Nanobody candidates against a UPF0033 domain-containing protein

The target is a UPF0033 domain-containing protein from Pseudomonadota: MSALTEELDLTLYGCPMHYIKAREAIKNIALEQDIKLLVNTGNAVTEMLNSLRQDGQHCEITTEDVLTTTILVRRKR

The starting binder is a nanobody, with residues numbered straight along the chain: QVQLQESGGGLVQAGGSLRLSCAASERTDIISAMGWFRQGPGKEREFAAAIIWSDDSTYYADSVKGRFTISRDNDKNTVYLQMNSLKPDDTAVYYCAARKGTPGRKVRRIPLDYYWGQGTQVTVSS

Backbone model:
């Protein structure tokens, strides 16, 4: 894991703004670098994973809490 | 900094109802969710119910689903927990909690702290 993985809290945003903010943030990191996204647990996570994977990014859930899910995204495109 | 004030706890017979309230201070940080956790005698604190501020989605522990309803005041940082069909196993200290949101900028680390109230006792007798 890289020494400096930045985090972005998207829990203040509903659909689709949470995805729009994520996409913007991913464009501003280098290819093959990671960002952690904090997303409200539930449908927001499913929508985020589907959308980012459709954009071609690699995504995995790293932490699940009852209300907050963390998604690690590696920029591939 | 958020300060939380709970009210509405008390003693009730099994099958009865109670309504809890929690108000967050007006001089608050950004809140992304509010809800209720509870700690029964000899048990760990457990999640009961929460509402997400951005879209009003609600979540419930399986043990309370169908009996408890969380809601909020549209214009205030106040949440309510309507507790119906209460059982002795619902006896607990109920804590209001608020999850802080962080502005949407990339940062090195996001603190994942909840703000907690002091708790209100709910006792359900047989």
């Amino acid at each position: 894991m890289s020494a400096l993985t930045e985090e972005l809290d998207l829990t203040l945003y509903g659909c689709p703004m949470h995805y729009i903010k994520a996409r913007e943030a991913i464009k501003n990191i280098a290819l093959e670098q990671d960002i952690k996204l904090l997303v409200n647990t539930g449908n927001a996570v499913t929508e985020m994973l589907n959308s980012l994977r459709q954009d071609g990014q690699h995504c995995e859930i790293t932490t699940e809490d009852v209300l907050t899910t963390t998604i690690l995204v590696r920029r591939k495109r | 900094q958020v300060q939380l004030q709970e009210s509405g706890g008390g003693l009730v017979q099994a099958g009865g109802s109670l309504r809890l309230s929690c108000a967050a201070s007006e001089r608050t940080d950004i809140i992304s969710a509010m809800g209720w956790f509870r700690q029964g005698p000899g048990k760990e604190r457990e999640f009961a119910a929460a509402i997400i501020w951005s879209d009003d989605s609600t979540y419930y522990a399986d043990s309370v689903k169908g009996r408890f309803t969380i809601s909020r005041d549209n214009d205030k940082n106040t949440v309510y927990l309507q507790m119906n069909s209460l059982k002795p196993d619902d006896t607990a200290v109920y804590y209001c909690a608020a999850r802080k949101g962080t502005p949407g900028r990339k940062v090195r680390r996001i603190p994942l702290d909840y703000y907690w109230g002091q708790g209100t006792q709910v006792t359900v007798s047989s």

Every structure, contact and binding effect described here is a computed prediction, not a laboratory measurement.

1. The first candidate carries methionine in place of Ser32, in the first CDR loop of the binder. In the parent, here the starting binder, Ser32 hydrogen-bonds to the target's Thr11 and also contacts Leu12. The predicted binding call for this mutation against the target is a loss, and a large one, so the parent stays. The model finds no placement it can trust, so there are no new contacts to read. A likely reason is that methionine is nonpolar and cannot replace serine's hydrogen bond to Thr11.

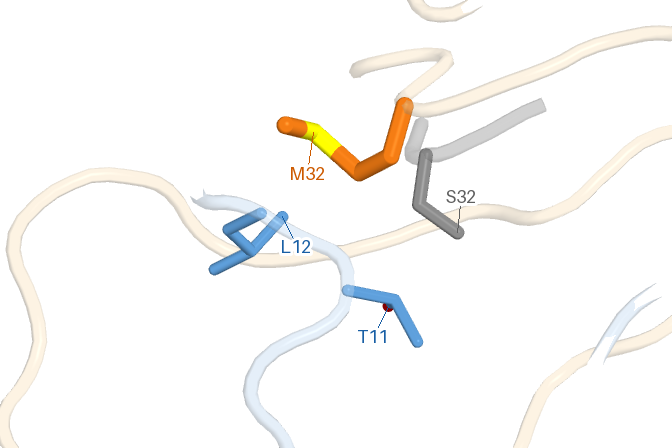
Methionine in place of Ser32, with the old side chain in gray, the new one in orange and the target's Thr11 and Leu12 in blue. Here and below, any dashes link polar atoms that lie close in one sampled model; the text goes by what most predictions agree on, which may be fewer bonds.

2. This candidate has two mutations in the third CDR loop: valine in place of Thr102 and tyrosine in place of Leu112. Thr102 contacts the target's Asp9 and hydrogen-bonds to it through its backbone, while Leu112 sits against Leu38. The modeled complex suggests that the pair, versus the parent, loosens binding to the target, and the parent is kept. Val102 retains the backbone hydrogen bond, and Tyr112 touches Thr68 as well as Leu38. Elsewhere, the binder's Lys106 loses its hydrogen bond to the backbone of Ala25 and its contact with Ile35, and Ile110 loses Leu8. Tyrosine is bulkier than leucine and may disturb these neighbors, but the two mutations cannot be separated.

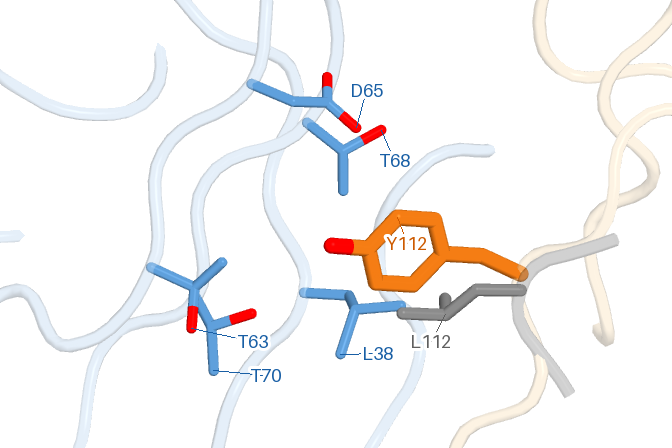
Tyrosine in place of Leu112, near the target's Leu38, Thr63, Asp65, Thr68 and Thr70.

3. Position 32 is mutated again, this time to leucine in place of Ser32. The parent is unchanged, so the serine still has its hydrogen bond to Thr11 and its contact with Leu12. As a variant of the parent, the leucine candidate is predicted to be a much weaker binder of the target, and it is not carried forward. Again the modeled complex is too uncertain to give contacts. Leucine, like methionine, has no polar group to offer Thr11, which probably matters more than any affinity it might have for Leu12.

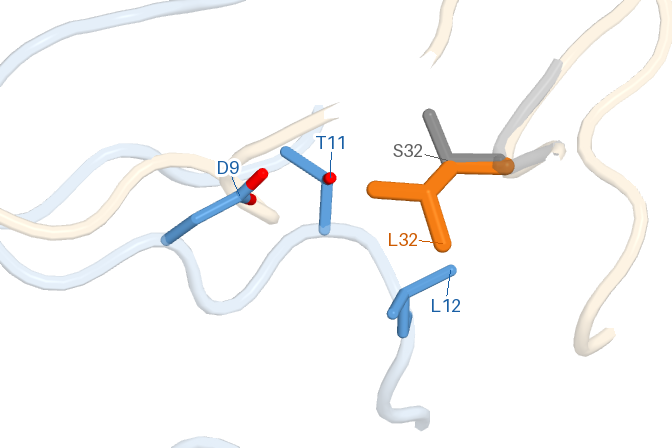
Leucine in place of Ser32, laid onto the parent's pose, with the target's Asp9, Thr11 and Leu12.

4. Here aspartate stands in place of Ser32, the same binder residue that hydrogen-bonds to Thr11 and touches Leu12. Following this mutation, predicted binding to the target is sharply reduced, and the parent remains. The model offers no dependable arrangement of the two proteins. Aspartate is polar and can form hydrogen bonds, so polarity alone does not seem to be enough. The negative charge it brings is a plausible culprit.

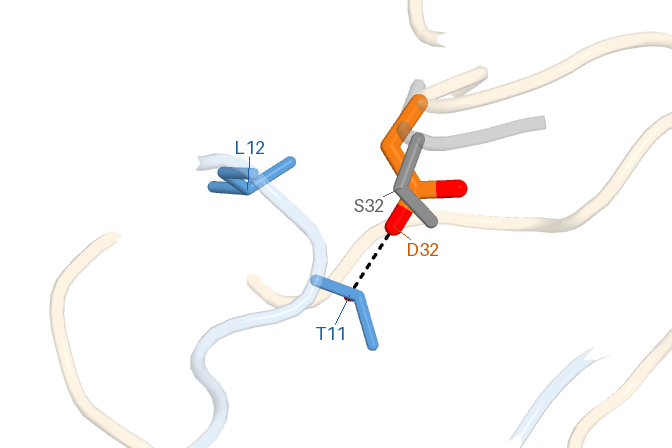
Aspartate in place of Ser32, with the target's Thr11 and Leu12.

5. Two mutations come together in the third CDR loop: histidine in place of Arg99 and glycine in place of Tyr114. Arg99 touches the target's Thr11 and hydrogen-bonds to Asn40, to Thr68 and to the backbone of Leu67. Tyr114 contacts Leu67. The predicted binding call for this double mutation against the target is a large loss, and the parent holds its place. No trustworthy complex emerges, so neither new residue can be assigned contacts. Histidine is shorter than arginine and glycine has no side chain, so much of this contact surface may simply be missing. Which mutation costs more is not resolved.

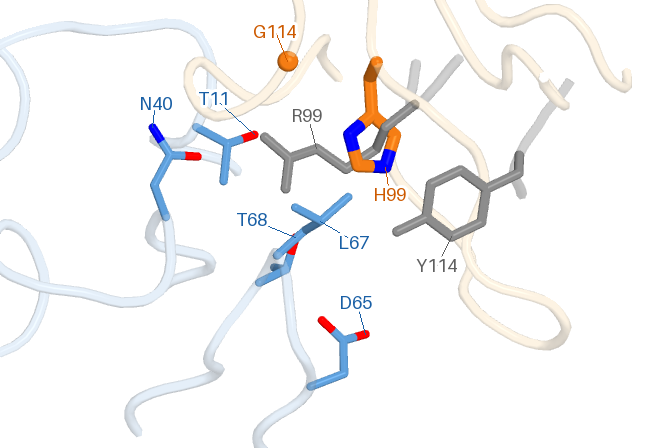
Histidine in place of Arg99 and glycine in place of Tyr114, with the target's Thr11, Asn40, Asp65, Leu67 and Thr68.

6. This candidate mutates position 114 alone, with leucine in place of Tyr114. The tyrosine's only steady contact in the parent is with the target's Leu67. The modeled complex suggests that leucine, versus the parent, does not change binding to the target appreciably. With no improvement to carry forward, the parent stays. Leu114 makes no lasting contact with the target, which suggests that the tyrosine's touch on Leu67 contributes little in this parent. Glycine is a more drastic replacement than leucine, so this result does not clear position 114 of blame in the previous candidate.

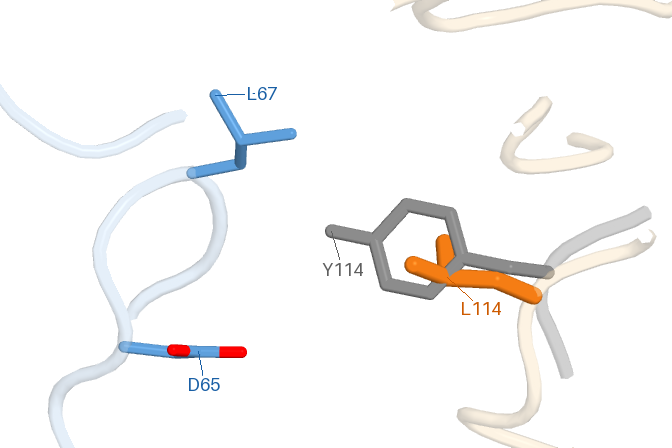
Leucine in place of Tyr114, with the target's Asp65 and Leu67.

7. Lysine now takes the place of Ser32, whose parent contacts are still the hydrogen bond to Thr11 and the touch on Leu12. As a variant of the parent, the lysine candidate is predicted to be a much weaker binder of the target, and the parent is retained. Once more the model cannot settle the complex, and contacts cannot be compared. Lysine carries the opposite charge to aspartate yet fares just as badly in the prediction. The inference is that this spot disfavors charge of either sign.

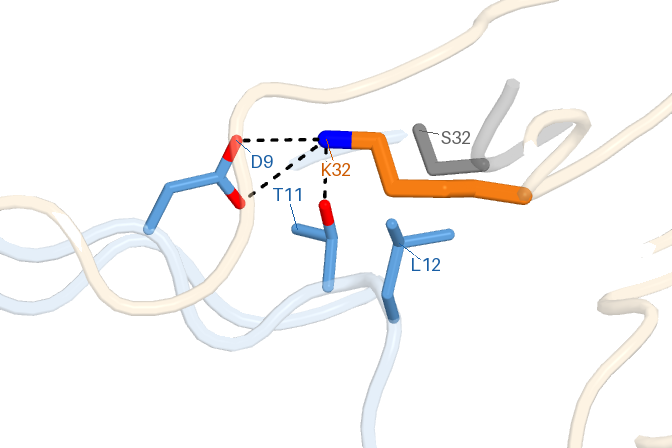
Lysine in place of Ser32, with the target's Asp9, Thr11 and Leu12.

8. This candidate combines aspartate in place of Ile30, in the first CDR loop, with glutamate in place of Leu112, in the third. Ile30 has no steady contact with the target in the parent, while Leu112 sits against Leu38. Following the two mutations, predicted binding to the target is reduced, and the parent continues. Asp30 only grazes Leu12, and Glu112 makes no steady contact at all. The binder's Tyr59 gains a contact with Thr41, but Lys106 loses its hydrogen bond to the backbone of Ala25 and its contacts with Ala25 and Ile35. A charged glutamate is probably a poor partner for nonpolar Leu38, though the share owed to Asp30 is unknown.

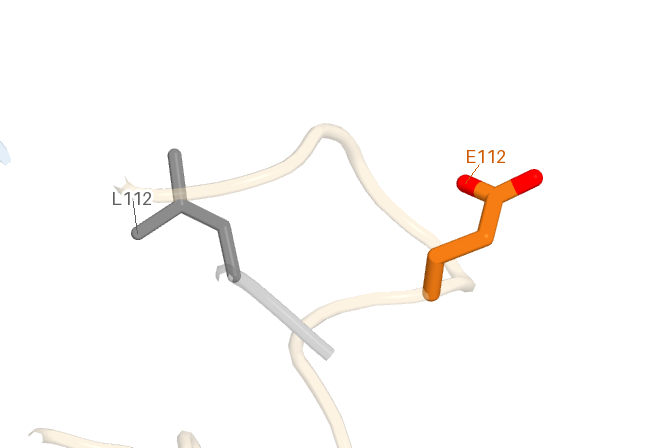
Glutamate in place of Leu112, with the old binder laid onto the new pose and no target residue close enough to be drawn.

9. Phenylalanine goes in place of Ile30, which has no steady contact with the target in the parent. The predicted binding call for this mutation against the target is no real change, so the parent is not replaced. Phe30 does reach the target and rests against Leu12, as a large nonpolar side chain well might. At the same time, Lys106 loses its hydrogen bond to the backbone of Ala25. The gain and the loss may roughly cancel.

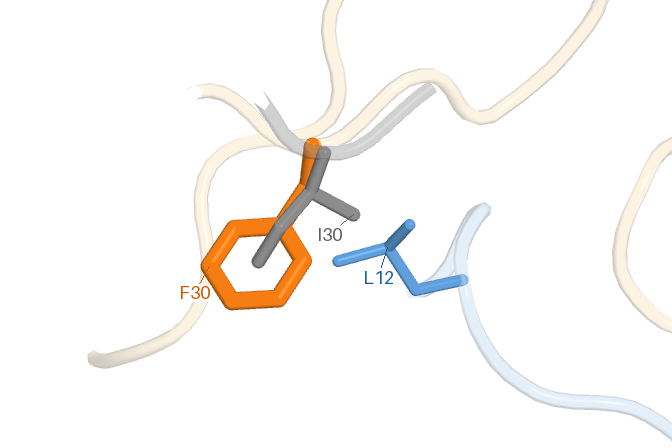
Phenylalanine in place of Ile30, with the target's Leu12.

10. Attention moves to the second CDR loop, with valine in place of Ser54. In the parent, the serine contacts the target's Tyr13. The modeled complex suggests that valine, versus the parent, tightens binding to the target, and this candidate becomes the new parent. Val54 keeps the contact with Tyr13 and adds one with Leu12. A nonpolar side chain plausibly suits this patch better than serine's hydroxyl, and as the only mutation here it can be given the predicted gain.

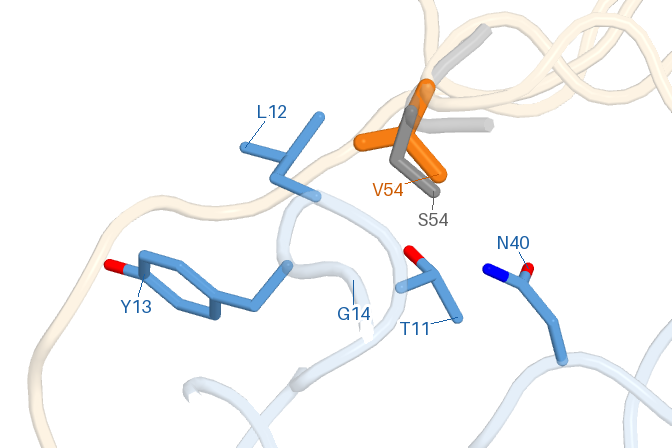
Valine in place of Ser54, with the target's Thr11, Leu12, Tyr13, Gly14 and Asn40.

11. Glycine is placed at position 30, in place of Ile30. In the new parent, this isoleucine does contact the target's Leu12. As a variant of the parent, the glycine candidate is predicted to be about as effective a binder of the target, and the parent stays. Gly30 merely brushes Leu12. Val54 exchanges its contact with Leu12 for one with Gly14, and Lys106 loses both its hydrogen bond to the backbone of Ala25 and its contact with that residue. The contacts do not show why these losses cost so little, but the side chain at position 30 appears to contribute little.

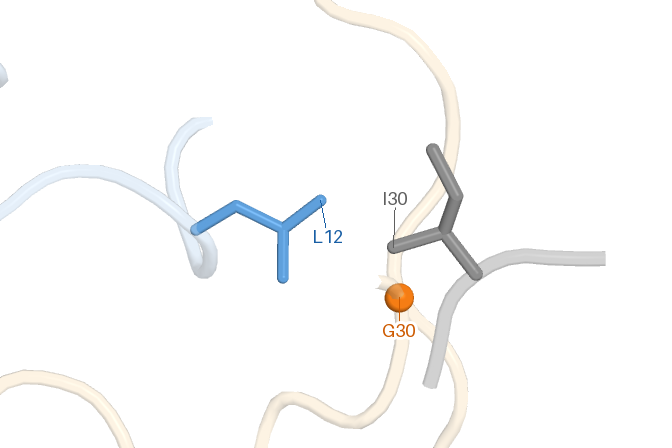
Glycine in place of Ile30, with the target's Leu12.

12. Two mutations arrive together: glutamine in place of Ser32 and alanine in place of Gly101, in the third CDR loop. In the current parent, Ser32 contacts Thr11, and Gly101 lies only at the fringe of Asp9, Thr11 and Leu12. Following this pair, predicted binding to the target is enhanced, and the candidate becomes the parent. Gln32 still contacts Thr11 and now hydrogen-bonds to Asn40, Thr68 and the backbone of Leu67. Ala101 rests against Leu12. Arg99 gives up its contact with Thr11 and its hydrogen bond to Asn40 and forms a salt bridge with Asp9, while Tyr114 hydrogen-bonds to Asp65. Ile30 loses Leu12. Glutamine is polar without being charged, which may be what position 32 needs, but the gain belongs to the pair.

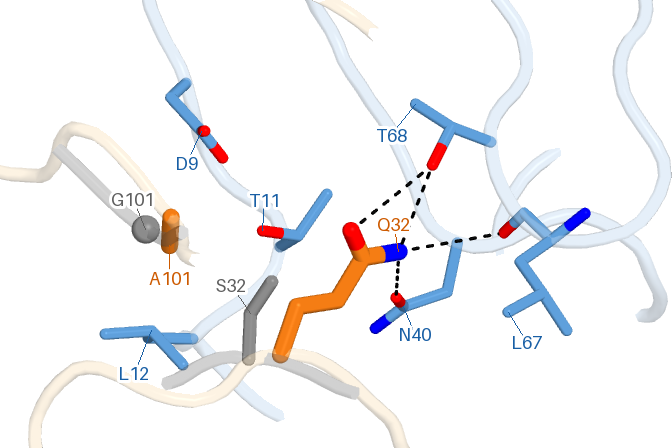
Glutamine in place of Ser32 and alanine in place of Gly101, with the target's Asp9, Thr11, Leu12, Asn40, Leu67 and Thr68.

13. Further along the third CDR loop, asparagine goes in place of Val107 and tyrosine in place of Arg108. Val107 shares a backbone-to-backbone hydrogen bond with the target's Glu7, and Arg108 skims Ala3, Thr5 and Glu7. The predicted binding call for the two mutations against the target is a gain, and they are carried forward in a new parent. Yet Asn107 has only a marginal contact with Leu4 and no longer shows the hydrogen bond to Glu7, while Tyr108 just skims Glu7. The contacts do not explain the improvement, and neither mutation can be singled out.

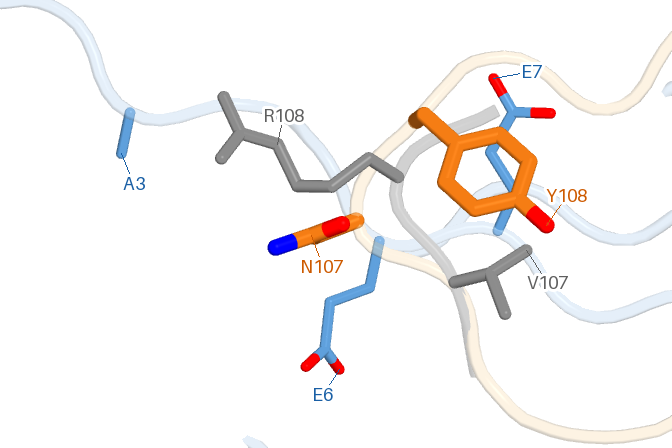
Asparagine in place of Val107 and tyrosine in place of Arg108, with the target's Ala3, Glu6 and Glu7.

14. Glycine is tried in place of Arg99, which in this parent forms a salt bridge with the target's Asp9. The modeled complex suggests that glycine, versus the parent, greatly loosens binding to the target, and the parent is kept. The prediction no longer supports a definite pose. Glycine has neither the charge nor the side chain to pair with Asp9, which is the probable reason. With no other mutation present, the predicted loss can be placed on Arg99.

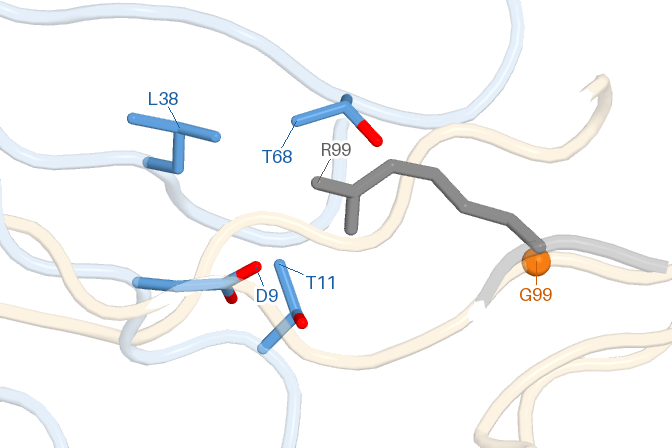
Glycine in place of Arg99, laid onto the parent's pose, with the target's Asp9, Thr11, Leu38 and Thr68.

15. Glutamate returns in place of Leu112, this time on its own. In the current parent, Leu112 contacts the target's Leu38, Thr63 and Thr68. As a variant of the parent, the glutamate candidate is predicted to be a much weaker binder of the target, so it is set aside. Glu112 keeps none of the leucine's steady contacts. Exchanging a nonpolar side chain for a charged one beside Leu38 is the likely cause, and here no second mutation clouds the comparison.

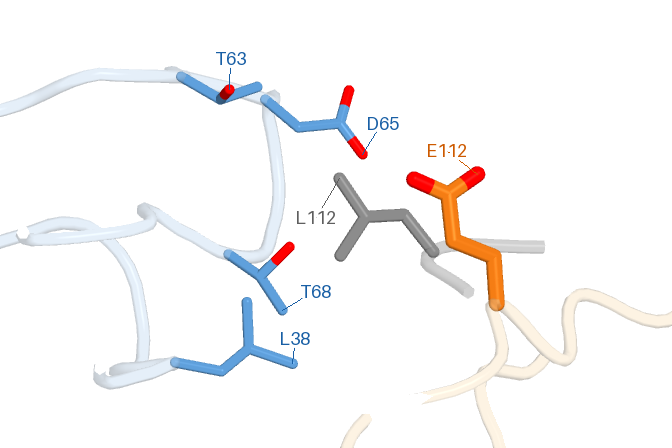
Glutamate in place of Leu112, with the target's Leu38, Thr63, Asp65 and Thr68.

16. This candidate pairs isoleucine in place of Ala101 with histidine in place of Arg109. Ala101 contacts the target's Leu12, and Arg109 contacts Glu7. Following the two mutations, predicted binding to the target is greatly reduced, and the parent stays. Ile101 still touches Leu12, but His109 has no steady contact and the whole binder shifts. Tyr59 gains Gly42, Tyr108 gains Leu38 and Ile110 gains Asp65. In exchange, the backbone hydrogen bonds from Thr102 to Asp9 and from Lys106 to Glu7 disappear, as does the salt bridge between Arg105 and Glu6. Isoleucine is bulkier than alanine and may help push the loop away, though either mutation could be responsible.

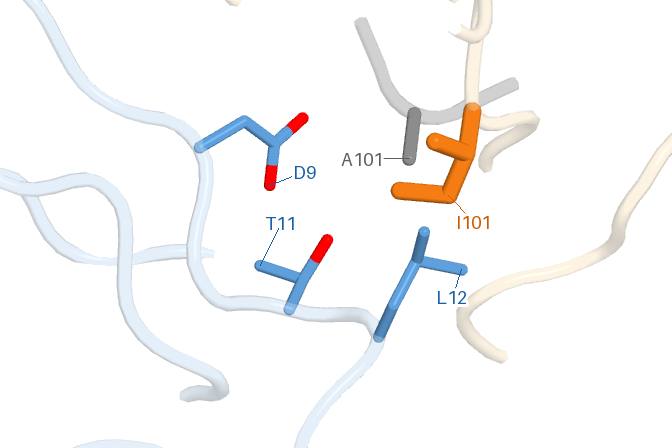
Isoleucine in place of Ala101, with the target's Asp9, Thr11 and Leu12.

17. In the second CDR loop, arginine goes in place of Ala50, which contacts the target's Leu67 in the parent. The predicted binding call for this mutation against the target is a gain, and the candidate becomes the parent. Arg50 keeps the contact with Leu67, and its side chain hydrogen-bonds to the backbone of Thr41 and Val66. Tyr59 loses its own hydrogen bond to the backbone of Thr41. Nearby, Ala33 touches Leu67, Ile52 touches Asn40 and Tyr114 touches Asp65. Arginine's long, polar side chain can form hydrogen bonds that alanine's cannot, which probably accounts for the benefit.

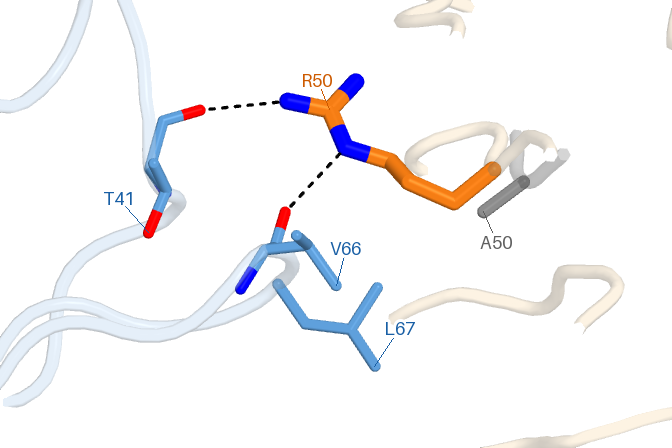
Arginine in place of Ala50, with the target's Thr41, Val66 and Leu67.

18. Two more mutations fall in the third CDR loop: leucine in place of Arg105 and serine in place of Tyr108. Arg105 contacts the target's Glu6 and forms a salt bridge with it, while Tyr108 only skirts Leu4 and Glu7. The modeled complex suggests that the pair, versus the parent, leaves binding to the target about the same, and the parent is not replaced. Leu105 still touches Glu6 and adds Leu8, Ser108 stays at the margin of Glu7, and Arg109 loses its contact with Glu7. The new nonpolar contact with Leu8 may offset the lost charge pairing.

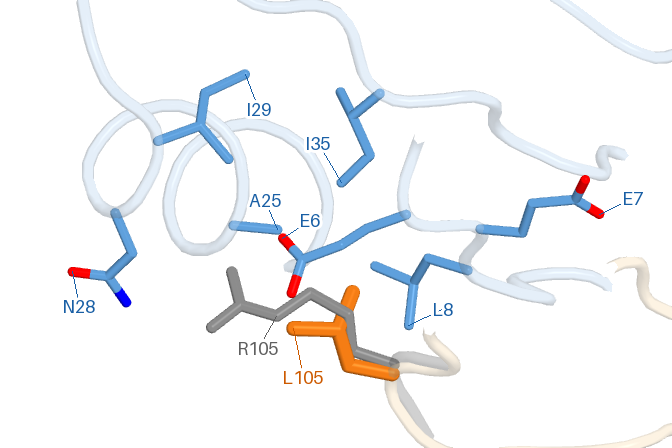
Leucine in place of Arg105, with the target's Glu6, Glu7, Leu8, Ala25, Asn28, Ile29 and Ile35.

19. Lysine is placed in place of Arg99, together with alanine in place of Gly104. Arg99 holds its salt bridge with the target's Asp9, and Gly104 lies at the edge of Glu7, Leu8 and Asp9. As a variant of the parent, this candidate is predicted to be a much weaker binder of the target, and the parent stands. Lys99 rests against Leu67 and does not form the salt bridge, Ala104 only brushes Leu8, and Leu112 loses Thr68. Lysine has the same charge as arginine but a different shape and fewer polar groups, so charge alone may not be enough at position 99. The alanine could also share the blame.

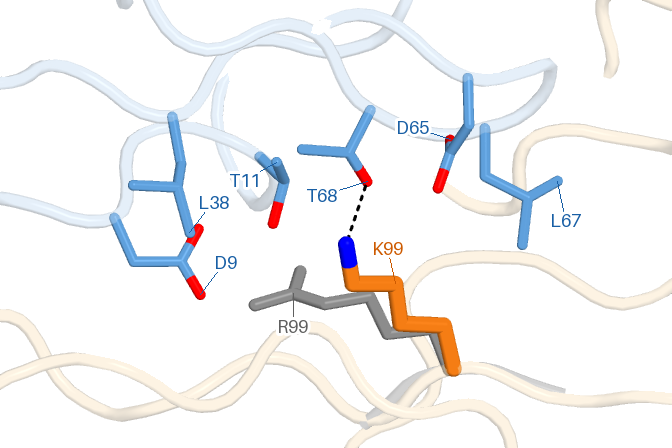
Lysine in place of Arg99, with the target's Asp9, Thr11, Leu38, Asp65, Leu67 and Thr68.

The best design overall is the parent established by arginine at position 50. It also carries Gln32, Val54, Ala101, Asn107 and Tyr108, and it is predicted to bind far better than the starting binder.

Final design: QVQLQESGGGLVQAGGSLRLSCAASERTDIIQAMGWFRQGPGKEREFAARIIWVDDSTYYADSVKGRFTISRDNDKNTVYLQMNSLKPDDTAVYYCAARKATPGRKNYRIPLDYYWGQGTQVTVSS

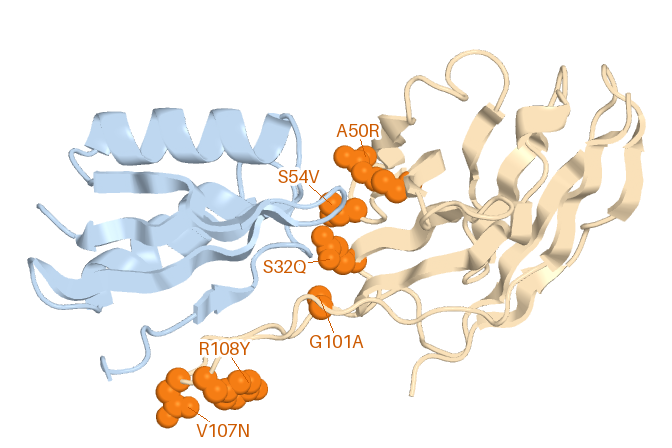
The whole final complex, with the target in pale blue, the binder in pale orange and the side chains that differ from the start as orange spheres.

For the next binder, the predictions favor keeping Arg99 first of all. It pairs with the target's Asp9 in the final design, and all three replacements are predicted to cost a great deal, although only glycine was tested alone. Position 32 favors a polar, uncharged side chain. Glutamine reaches Asn40, Thr68 and the backbone of Leu67, whereas nonpolar methionine and leucine and charged aspartate and lysine all do badly. Glutamine's benefit was seen only together with Ala101.

Position 112 favors leucine against Leu38, Thr68 and Thr70. Glutamate is the clearest thing to avoid there, and tyrosine also lost ground, though in company with another mutation. Position 54 favors a nonpolar valine beside Leu12 and Tyr13, and position 50 favors an arginine that can hydrogen-bond to the backbone of Thr41 and Val66. At position 101, alanine is the safer choice on present evidence, since isoleucine came with a large predicted loss, shared with the mutation at 109.

The backbone of the third CDR loop also deserves protection. Thr102 hydrogen-bonds to Asp9, and Lys106 and Ile110 to Glu7, all through their backbones, and two of these bonds vanished when the binder shifted. Mutations that might move this loop are therefore a risk.

Other positions look more forgiving. Position 30 accepts phenylalanine or glycine with little predicted change. Leucine at 114 was neutral in the starting binder, but it has not been retested now that Tyr114 touches Asp65. The salt bridge from Arg105 to Glu6 appears replaceable by a leucine, at least with serine at 108. Asn107 and Tyr108 are worth keeping as a pair, but their contacts give no clear reason why, so they are a weak basis for a general rule.